# Reading an antibody interface with a site-specific integrase

Our starting design is an antibody Fv, modeled against a helical stretch of a site-specific integrase from Gammaproteobacteria, possibly a single domain of it.

The target sequence: MASMFLNFVREFMTTRRYARRTIDTYEHWIRFYILYHGKKHPSQMAEPEVEAFLSYLSNQRNVAVKTQATALNALALFIPAYYSAPVILGNALS

The starting design: VH: QVQLKQSGPGLVQPGGSLSITCTVSGFLLSESSIHWVRQSPGKGLEWLGVIYINERSDYNTPFTSRLSINKDNSKSQVFFKMNSLQSNDTAIYYCARETFSDDFTMNYWGQGTLVTVSA VL: DIQMTQSPVILSVSPGERVSFSCRASQSIYDDLHWYQQRTNGSPRLLIKYISTLESGIPSRFSGSGSGTDFTLSINSVESEDIADYYCQQDDDLPYTFGAGTKLELK

Predicted complex (target, then binder):
């Protein structure tokens, strides 16, 4: 299931002519997010799952704000429920 | 060089408890899930459970009442605990790593811990 | 639970022969099928992931194919170091499940 979704992500971005480095970066963050939540399919996850992951990056991993914004951008592209709700990386109350 | 080193081996009396520590090196537990699989002549390879990056665990249904998996990221250790062992729990127990960078597969395994439940 | 059925139980072949291992799932597992090798006294070793992708360091004589419920591992020219048990495993759904294995031996 996860591999089919990730293949879709790569094909989607390739078709739209994203740079290969951008595709690799977005895939990295989507893979990390999926494993963080126990390999739940992204279609079964919503805003709480994204917020938990971003909070984890900020609090447990001390990831820079710019890097957290990149993670959010990757998730927002492929997790449509989150794209409709503004989530400011590093500014979420937690 | 990724390594998973397991404590053991173990001799357990019927009704007793089993504890195995899986100590990892060459990667971060904060970026990996650790699975537990046992191997016995009667049931072959049998998946027991997993602890995820977020420290939640899932267990195979027959083991939910007597198995717990925990970890300490700062010590690079995963703790497998099972209670109420019987003779059919005699097996080699393995820990195995799953990470997002290796396509979500169990690609590195510990050396195994032989556990014998003696009458 | 998804049952994984492997056949045959034992394969006996001469060095250099082609051999194939069969694995069948009780329901579609899509491409969530992996193959492991286990030598005597060793831990399982991932050979092939997602039906046909060789894990790093695995010789190119190993290949995998199949789809849905029927899967095949092949060795195009068996070497003595290939003497082992071979297992298929699915991770499409919990619990993860393994086949009972096929033993490869030399004649």
């Amino acid at each position: 299931m996860a591999s089919m979704f990730l293949n879709f992500v790569r094909e989607f971005m390739t078709t739209r002519r994203y740079a290969r480095r951008t595709i690799d970066t977005y895939e990295h963050w989507i893979r990390f997010y999926i494993l963080y939540h126990g390999k739940k399919h992204p279609s079964q996850m919503a805003e709480p799952e994204v917020e938990a992951f971003l909070s984890y990056l900020s609090n447990q991993r001390n990831v820079a704000v710019k890097t957290q914004a990149t993670a959010l951008n990757a998730l927002a592209l492929f997790i449509p429920a989150y794209y409709s709700a503004p989530v400011i990386l590093g500014n979420a109350l937690s | 060089q990724v390594q998973l080193k397991q404590s053991g081996p173990g001799l357990v009396q019927p009704g007793g408890s089993l504890s195995i520590t899986c100590t990892v090196s060459g990667f971060l537990l904060s970026e990996s899930s650790i699975h537990w699989v046992r191997q016995s002549p009667g049931k072959g390879l049998e998946w027991l459970g997993v602890i995820y990056i977020n420290e939640r665990s899932d267990y195979n249904t027959p083991f939910t009442s007597r198995l717990s998996i925990n970890k300490d990221n700062s010590k690079s250790q995963v703790f497998f605990k099972m209670n109420s062992l019987q003779s059919n729990d005699t097996a080699i127990y393995y820990c195995a790593r799953e990470t997002f960078s290796d396509d979500f597969t169990m690609n590195y395994w510990g050396q195994g811990t032989l556990v014998t439940v003696s009458a | 639970d998804i049952q994984m059925t492997q056949s045959p139980v034992i394969l006996s072949v001469s060095p250099g022969e082609r051999v194939s291992f069969s694995c069948r799932a009780s329901q579609s597992i899509y491409d969530d099928l992996h193959w492991y090798q286990q030598r005597t006294n060793g831990s399982p070793r991932l050979l092939i992931k997602y039906i046909s992708t060789l894990e790093s360091g695995i010789p190119s004589r190993f290949s995998g194919s199949g789809s849905g419920t029927d899967f095949t591992l092949s060795i195009n020219s068996v070497e003595s170091e290939d003497i082992a048990d071979y297992y298929c495993q699915q991770d499409d759904d919990l619990p993860y499940t393994f086949g009972a294995g096929t033993k490869l031996e030399l004649k």

We number each chain sequentially, marking heavy-chain residues HC and light-chain residues LC. Unmarked residues belong to the target. The structures we discuss are computed, as are all effects on binding, and none has been tested at the bench.

HC I53, HC F100 and HC F104 gather around L35 on a target helix. HC E31 pairs with R61, while HC E98 and LC D91 pair with K39. The first light-chain loop meets the target's N-terminus. Each step is compared with the baseline, our best design so far.

## HC E98->D

We begin in the third heavy-chain loop, where HC E98 rests against L35 and forms a salt bridge with K39. If we shorten it to aspartate, the Fv is predicted to bind far less strongly. No reliable pose emerges. Since the charge is unchanged, the glutamate's reach probably matters.

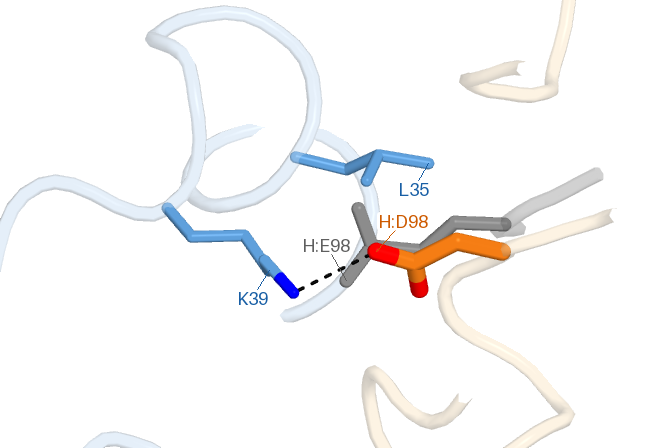
HC E98->D near L35 and K39, with the old side chain in gray, the new one in orange and target residues in blue. Each close-up shows one of several predicted models, with close polar atoms joined by dashes; the text goes by what most predictions agree on, which may be fewer bonds.

## LC Y50->N and LC D91->S

LC Y50 only grazes S3, while LC D91 makes another salt bridge with K39. Owing to these two changes, the modeled complex weakens greatly and has no dependable pose. Losing an acidic partner for K39 is a plausible cause, but we cannot separate the two effects.

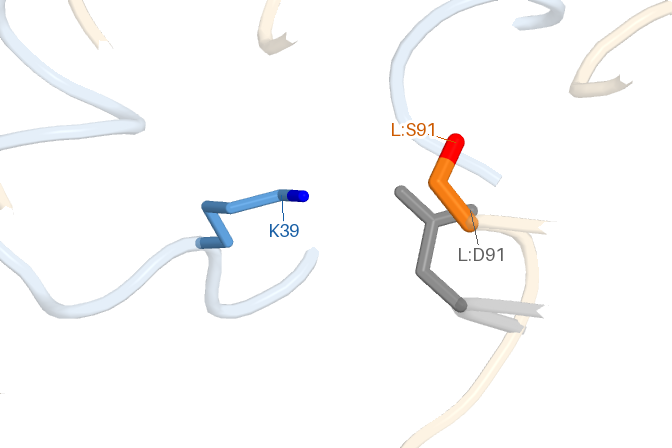
LC D91->S shown with K39.

## HC Y52->R

In the second heavy-chain loop, HC Y52 lies against G38. With arginine here, the predicted association seems to hold, and we keep the baseline. Arginine also lies against G38, suggesting that another long side chain can cover this glycine about as well.

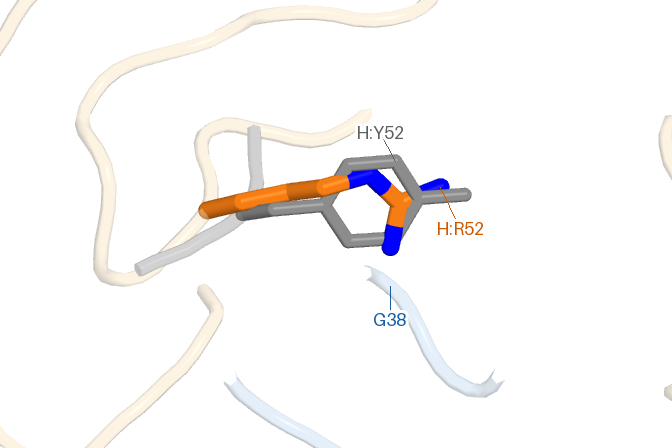
HC Y52->R shown with G38.

## LC D32->Y

LC D32, in the first light-chain loop, hydrogen-bonds to the backbone of M1. If we make it a tyrosine, the Fv is expected to bind much less strongly. The pose becomes uncertain, perhaps because the ring is too bulky to sit beside the target's N-terminus.

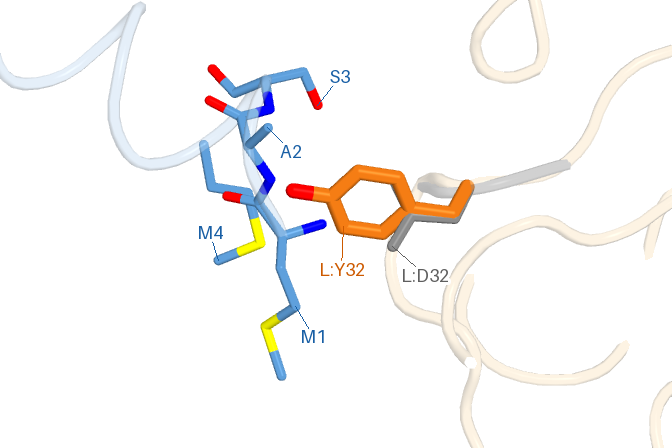
LC D32->Y laid onto the earlier design's pose, with M1, A2, S3 and M4.

## HC S30->E and HC E31->D

In the first heavy-chain loop, HC S30 makes a backbone hydrogen bond to Y56, and HC E31 touches F32 and salt-bridges R61. Owing to this pair of changes, the modeled complex strengthens, giving us a new baseline.

HC E30 now leans on R61 and bonds to it through the backbone, while HC D31 keeps the salt bridge. HC D102 also gains a backbone hydrogen bond to R31. Two acidic residues plausibly suit the positive R61, though this step cannot divide the credit.

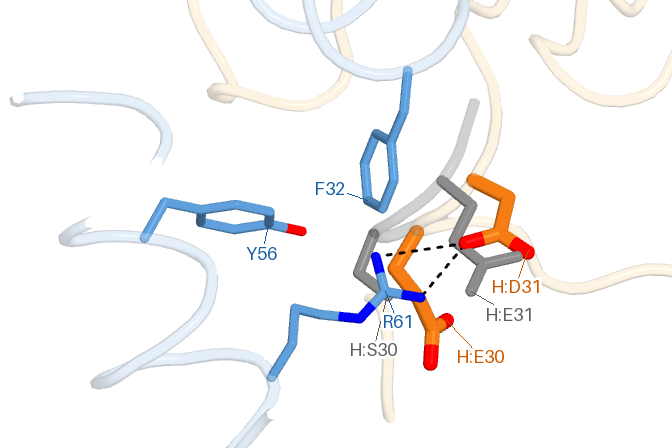
HC S30->E and HC E31->D shown with F32, Y56 and R61.

## LC D32->Y on the new baseline

LC D32 still bonds to the M1 backbone. With tyrosine substituted again, the predicted association deteriorates sharply. Once more there is no trustworthy pose, consistent with crowding that the heavy-chain changes do not relieve.

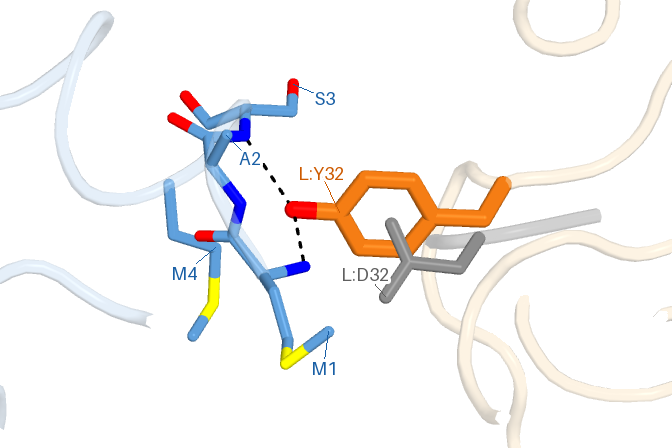
LC D32->Y shown with M1, A2, S3 and M4.

## LC D32->N

Now we exchange that same aspartate, the partner of the M1 backbone, for asparagine. If changed this way, the Fv is predicted to bind more strongly, and we carry the change forward. The hydrogen bond remains, so the contacts do not explain the gain. A neutral amide may simply be cheaper to shield from water.

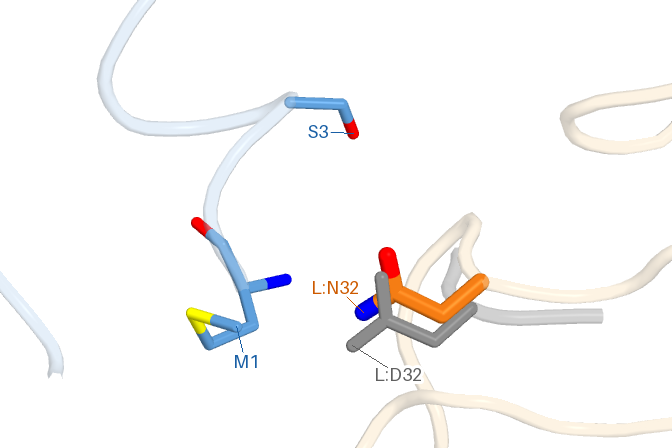
LC D32->N shown with M1 and S3.

## HC Y52->W

We return to HC Y52, which touches only G38. Owing to a tryptophan here, the modeled complex strengthens greatly and becomes the baseline.

The larger ring spans L35, G38 and K39, probably burying nonpolar surface that neither tyrosine nor arginine covers. The light chain adjusts too: LC D92 takes over bonding to the M1 backbone from LC N32, which now bonds to S3.

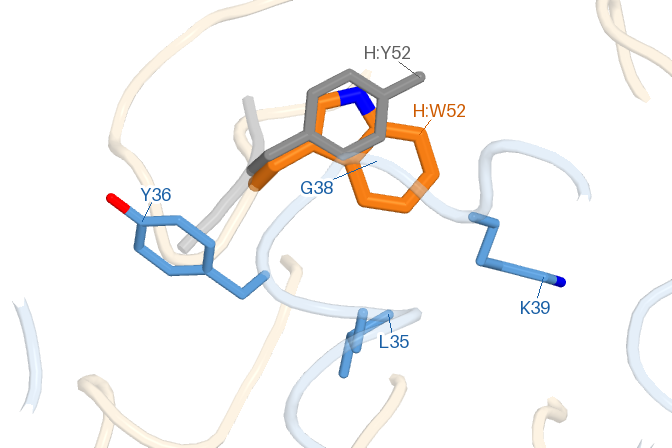
HC Y52->W shown with L35, Y36, G38 and K39.

## LC Y96->Q

LC Y96, in the third light-chain loop, hydrogen-bonds to K39. With glutamine in its place, the predicted association seems to hold, so the baseline stays. Glutamine finds no lasting contact, and HC F104 loses a contact with L6 that it has in the baseline. The tyrosine's bond looks dispensable, perhaps because K39 has two acidic partners.

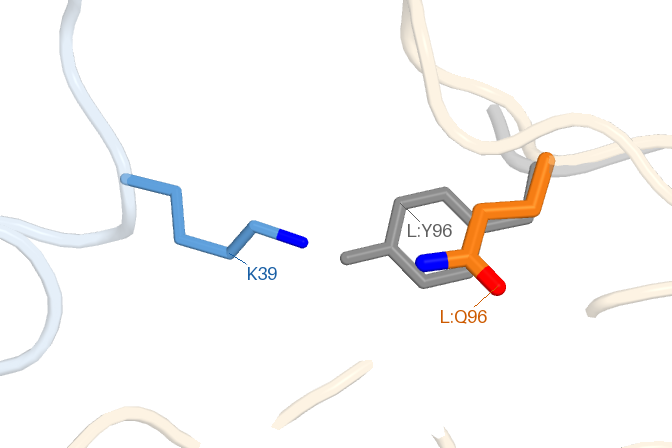
LC Y96->Q shown with K39.

## HC D31->S and HC I53->Y

HC D31 pairs with R61, and HC I53 nestles among F32, L35, Y36 and Y56. If we change both, the Fv is expected to bind far less strongly. We get no reliable pose. Serine removes a charge and tyrosine may overfill a snug hydrophobic site, so either could be responsible.

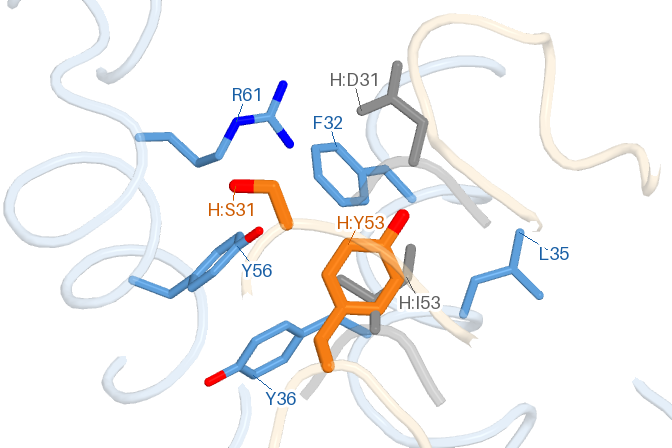
HC D31->S and HC I53->Y shown with F32, L35, Y36, Y56 and R61.

## LC N32->G and LC Y50->K

Both residues meet S3 in the baseline, LC N32 by a hydrogen bond and LC Y50 by packing. After these changes, the modeled complex stays about as strong, and we adopt neither. Glycine makes no stable contact, but LC K50 bonds to S3 and LC D31 gains a bond to N7. These polar contacts may compensate for those lost.

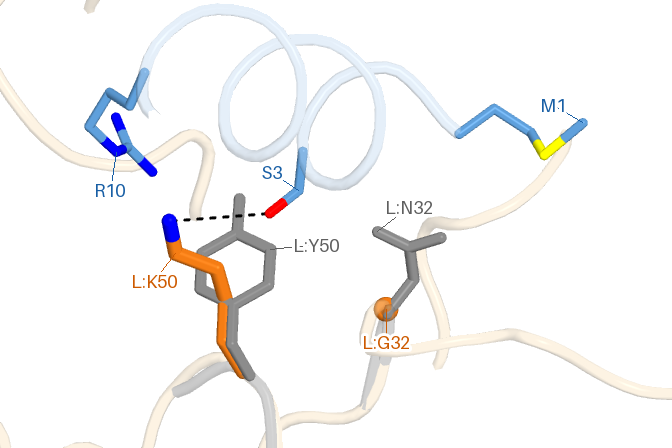
LC N32->G and LC Y50->K shown with M1, S3 and R10.

## HC W52->T and HC S101->D

HC W52 covers L35, G38 and K39, whereas HC S101 just brushes R31. With threonine and aspartate, respectively, the predicted association deteriorates greatly. HC T52 reaches only G38, HC D101 skims H28, and HC D103 gains a salt bridge with R31. The lost tryptophan surface is a likely cause, although the added charge may contribute.

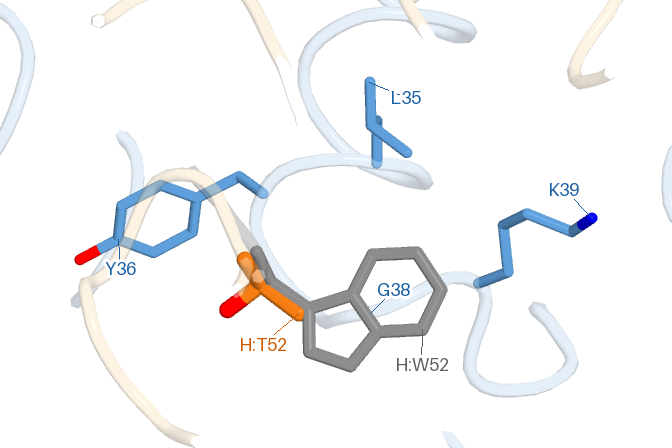
HC W52->T shown with L35, Y36, G38 and K39.

## LC D31->Q

Over on the light chain, LC D31 hydrogen-bonds to S3. If it becomes glutamine, the Fv is predicted to bind about as strongly, leaving the baseline in place. Glutamine holds no consistent contact, so this bond seems to add little, perhaps because water replaces it easily.

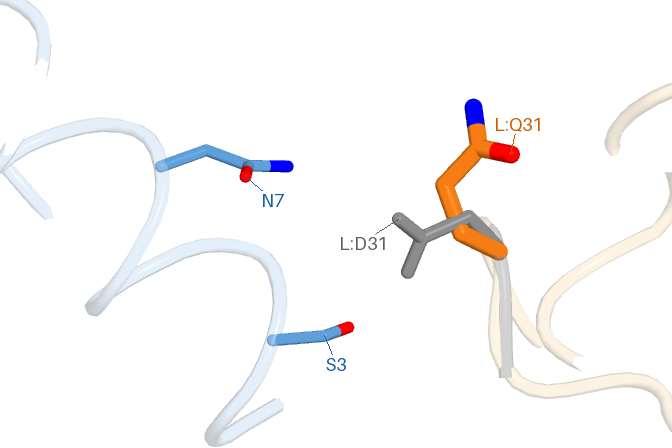
LC D31->Q shown with S3 and N7.

## HC D31->E

Here we restore the original glutamate in place of HC D31, which salt-bridges R61. Owing to this change, the modeled complex weakens.

The salt bridge survives, and glutamate also packs against R61. However, HC E30 shifts its backbone bond from R61 to Y56, and HC F104 loses L6. Alongside HC E30, the shorter acid seems to seat the loop better.

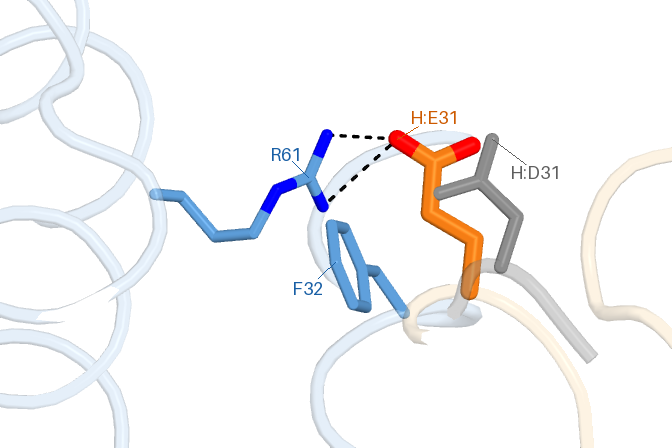
HC D31->E shown with F32 and R61.

## HC N54->L

HC N54 rests on Y36 and hydrogen-bonds to its backbone. With leucine here, the predicted association deteriorates sharply. Leucine still touches Y36, but its side chain cannot hydrogen-bond. HC F104 also loses L6, and LC N32 loses its bond to S3. The asparagine's bond may therefore help position the whole Fv.

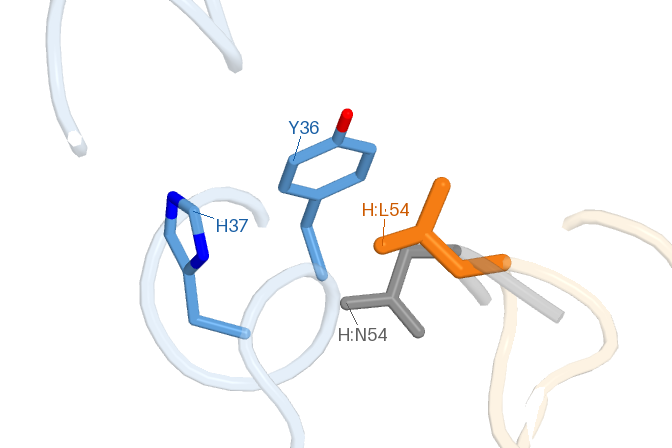
HC N54->L shown with Y36 and H37.

## HC N54->S and HC F104->D

We now change the asparagine that bonds to Y36 together with HC F104, which contacts A2, L6, R31, I34, L35 and K39. If both are replaced, the Fv is expected to bind much less strongly.

Serine touches Y36 without the hydrogen bond, and HC D104 makes only a backbone bond to K39. HC D103 gains a salt bridge with R31, but HC E98 loses L35 and HC F100 loses its backbone bond to R31. An acid probably suits this largely nonpolar pocket poorly, though losing the asparagine could itself be costly.

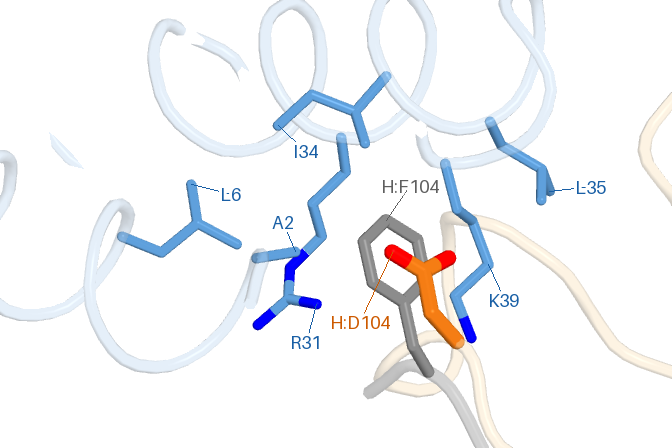
HC F104->D shown with A2, L6, R31, I34, L35 and K39.

## HC D31->W

Next we replace HC D31, the salt-bridge partner of R61, with tryptophan. Owing to this change, the modeled complex weakens. The ring meets F32, N62 and V63, but the salt bridge disappears. HC E30 leaves R61 for a backbone bond to Y56, and HC F104 loses L6. The new packing apparently cannot repay the lost hold on R61.

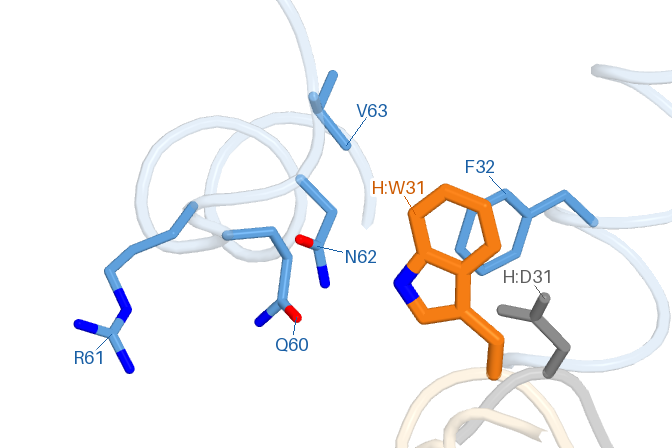
HC D31->W shown with F32, Q60, R61, N62 and V63.

## HC S33->A and HC D102->M

In the baseline, HC S33 grazes L35 and HC D102 grazes R31. With alanine and methionine, respectively, the predicted association seems to hold, and we keep the baseline. Alanine settles against L35, while methionine stays marginal. HC F104 loses L6, and LC D92 loses its bond to M1. Small gains and losses may cancel.

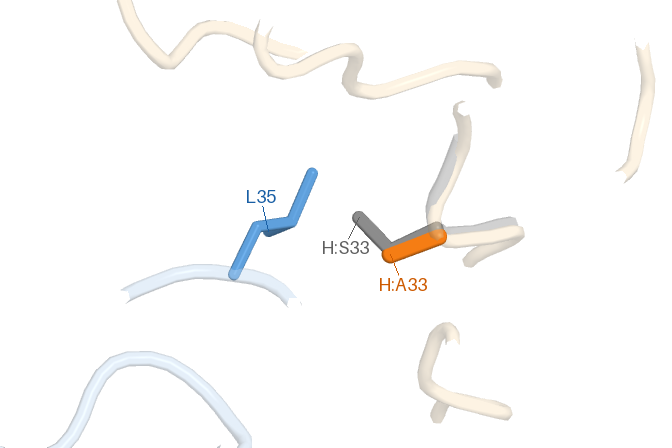
HC S33->A shown with L35.

## What this target wants

Our best design carries HC S30->E, HC E31->D, HC Y52->W and LC D32->N. It is predicted to bind far more strongly than the starting Fv, with a confidently modeled interface.

Its sequence: VH: QVQLKQSGPGLVQPGGSLSITCTVSGFLLEDSSIHWVRQSPGKGLEWLGVIWINERSDYNTPFTSRLSINKDNSKSQVFFKMNSLQSNDTAIYYCARETFSDDFTMNYWGQGTLVTVSA VL: DIQMTQSPVILSVSPGERVSFSCRASQSIYDNLHWYQQRTNGSPRLLIKYISTLESGIPSRFSGSGSGTDFTLSINSVESEDIADYYCQQDDDLPYTFGAGTKLELK

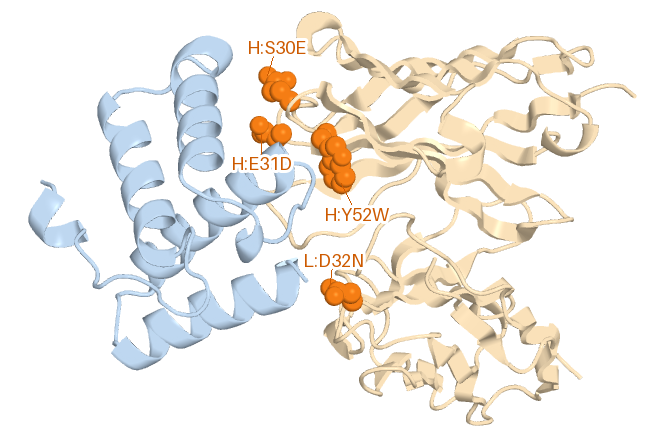
The whole final complex, with the target in pale blue, the binder in pale orange and side chains that differ from the start as orange spheres.

The predictions favor a hydrophobic center around L35, with a broad tryptophan at HC 52 alongside HC I53, HC F100 and HC F104. The evidence is clearest for the tryptophan, since HC I53 and HC F104 change only in pairs and HC F100 is never varied.

Around that center, they favor polar partners of the proper length. K39 takes glutamate at HC 98, probably supported by LC D91. R61 prefers aspartate at HC 31 beside HC E30, and the Y36 backbone suits asparagine at HC 54. Near the target's N-terminus, a compact, neutral asparagine does well at LC 32. The hydrogen bonds from LC D31 and LC Y96 appear optional.

The models argue against shortening HC E98, lengthening HC D31, making HC 54 hydrophobic or putting tyrosine at LC 32. They also caution against trading the central aromatic rings for small polar side chains.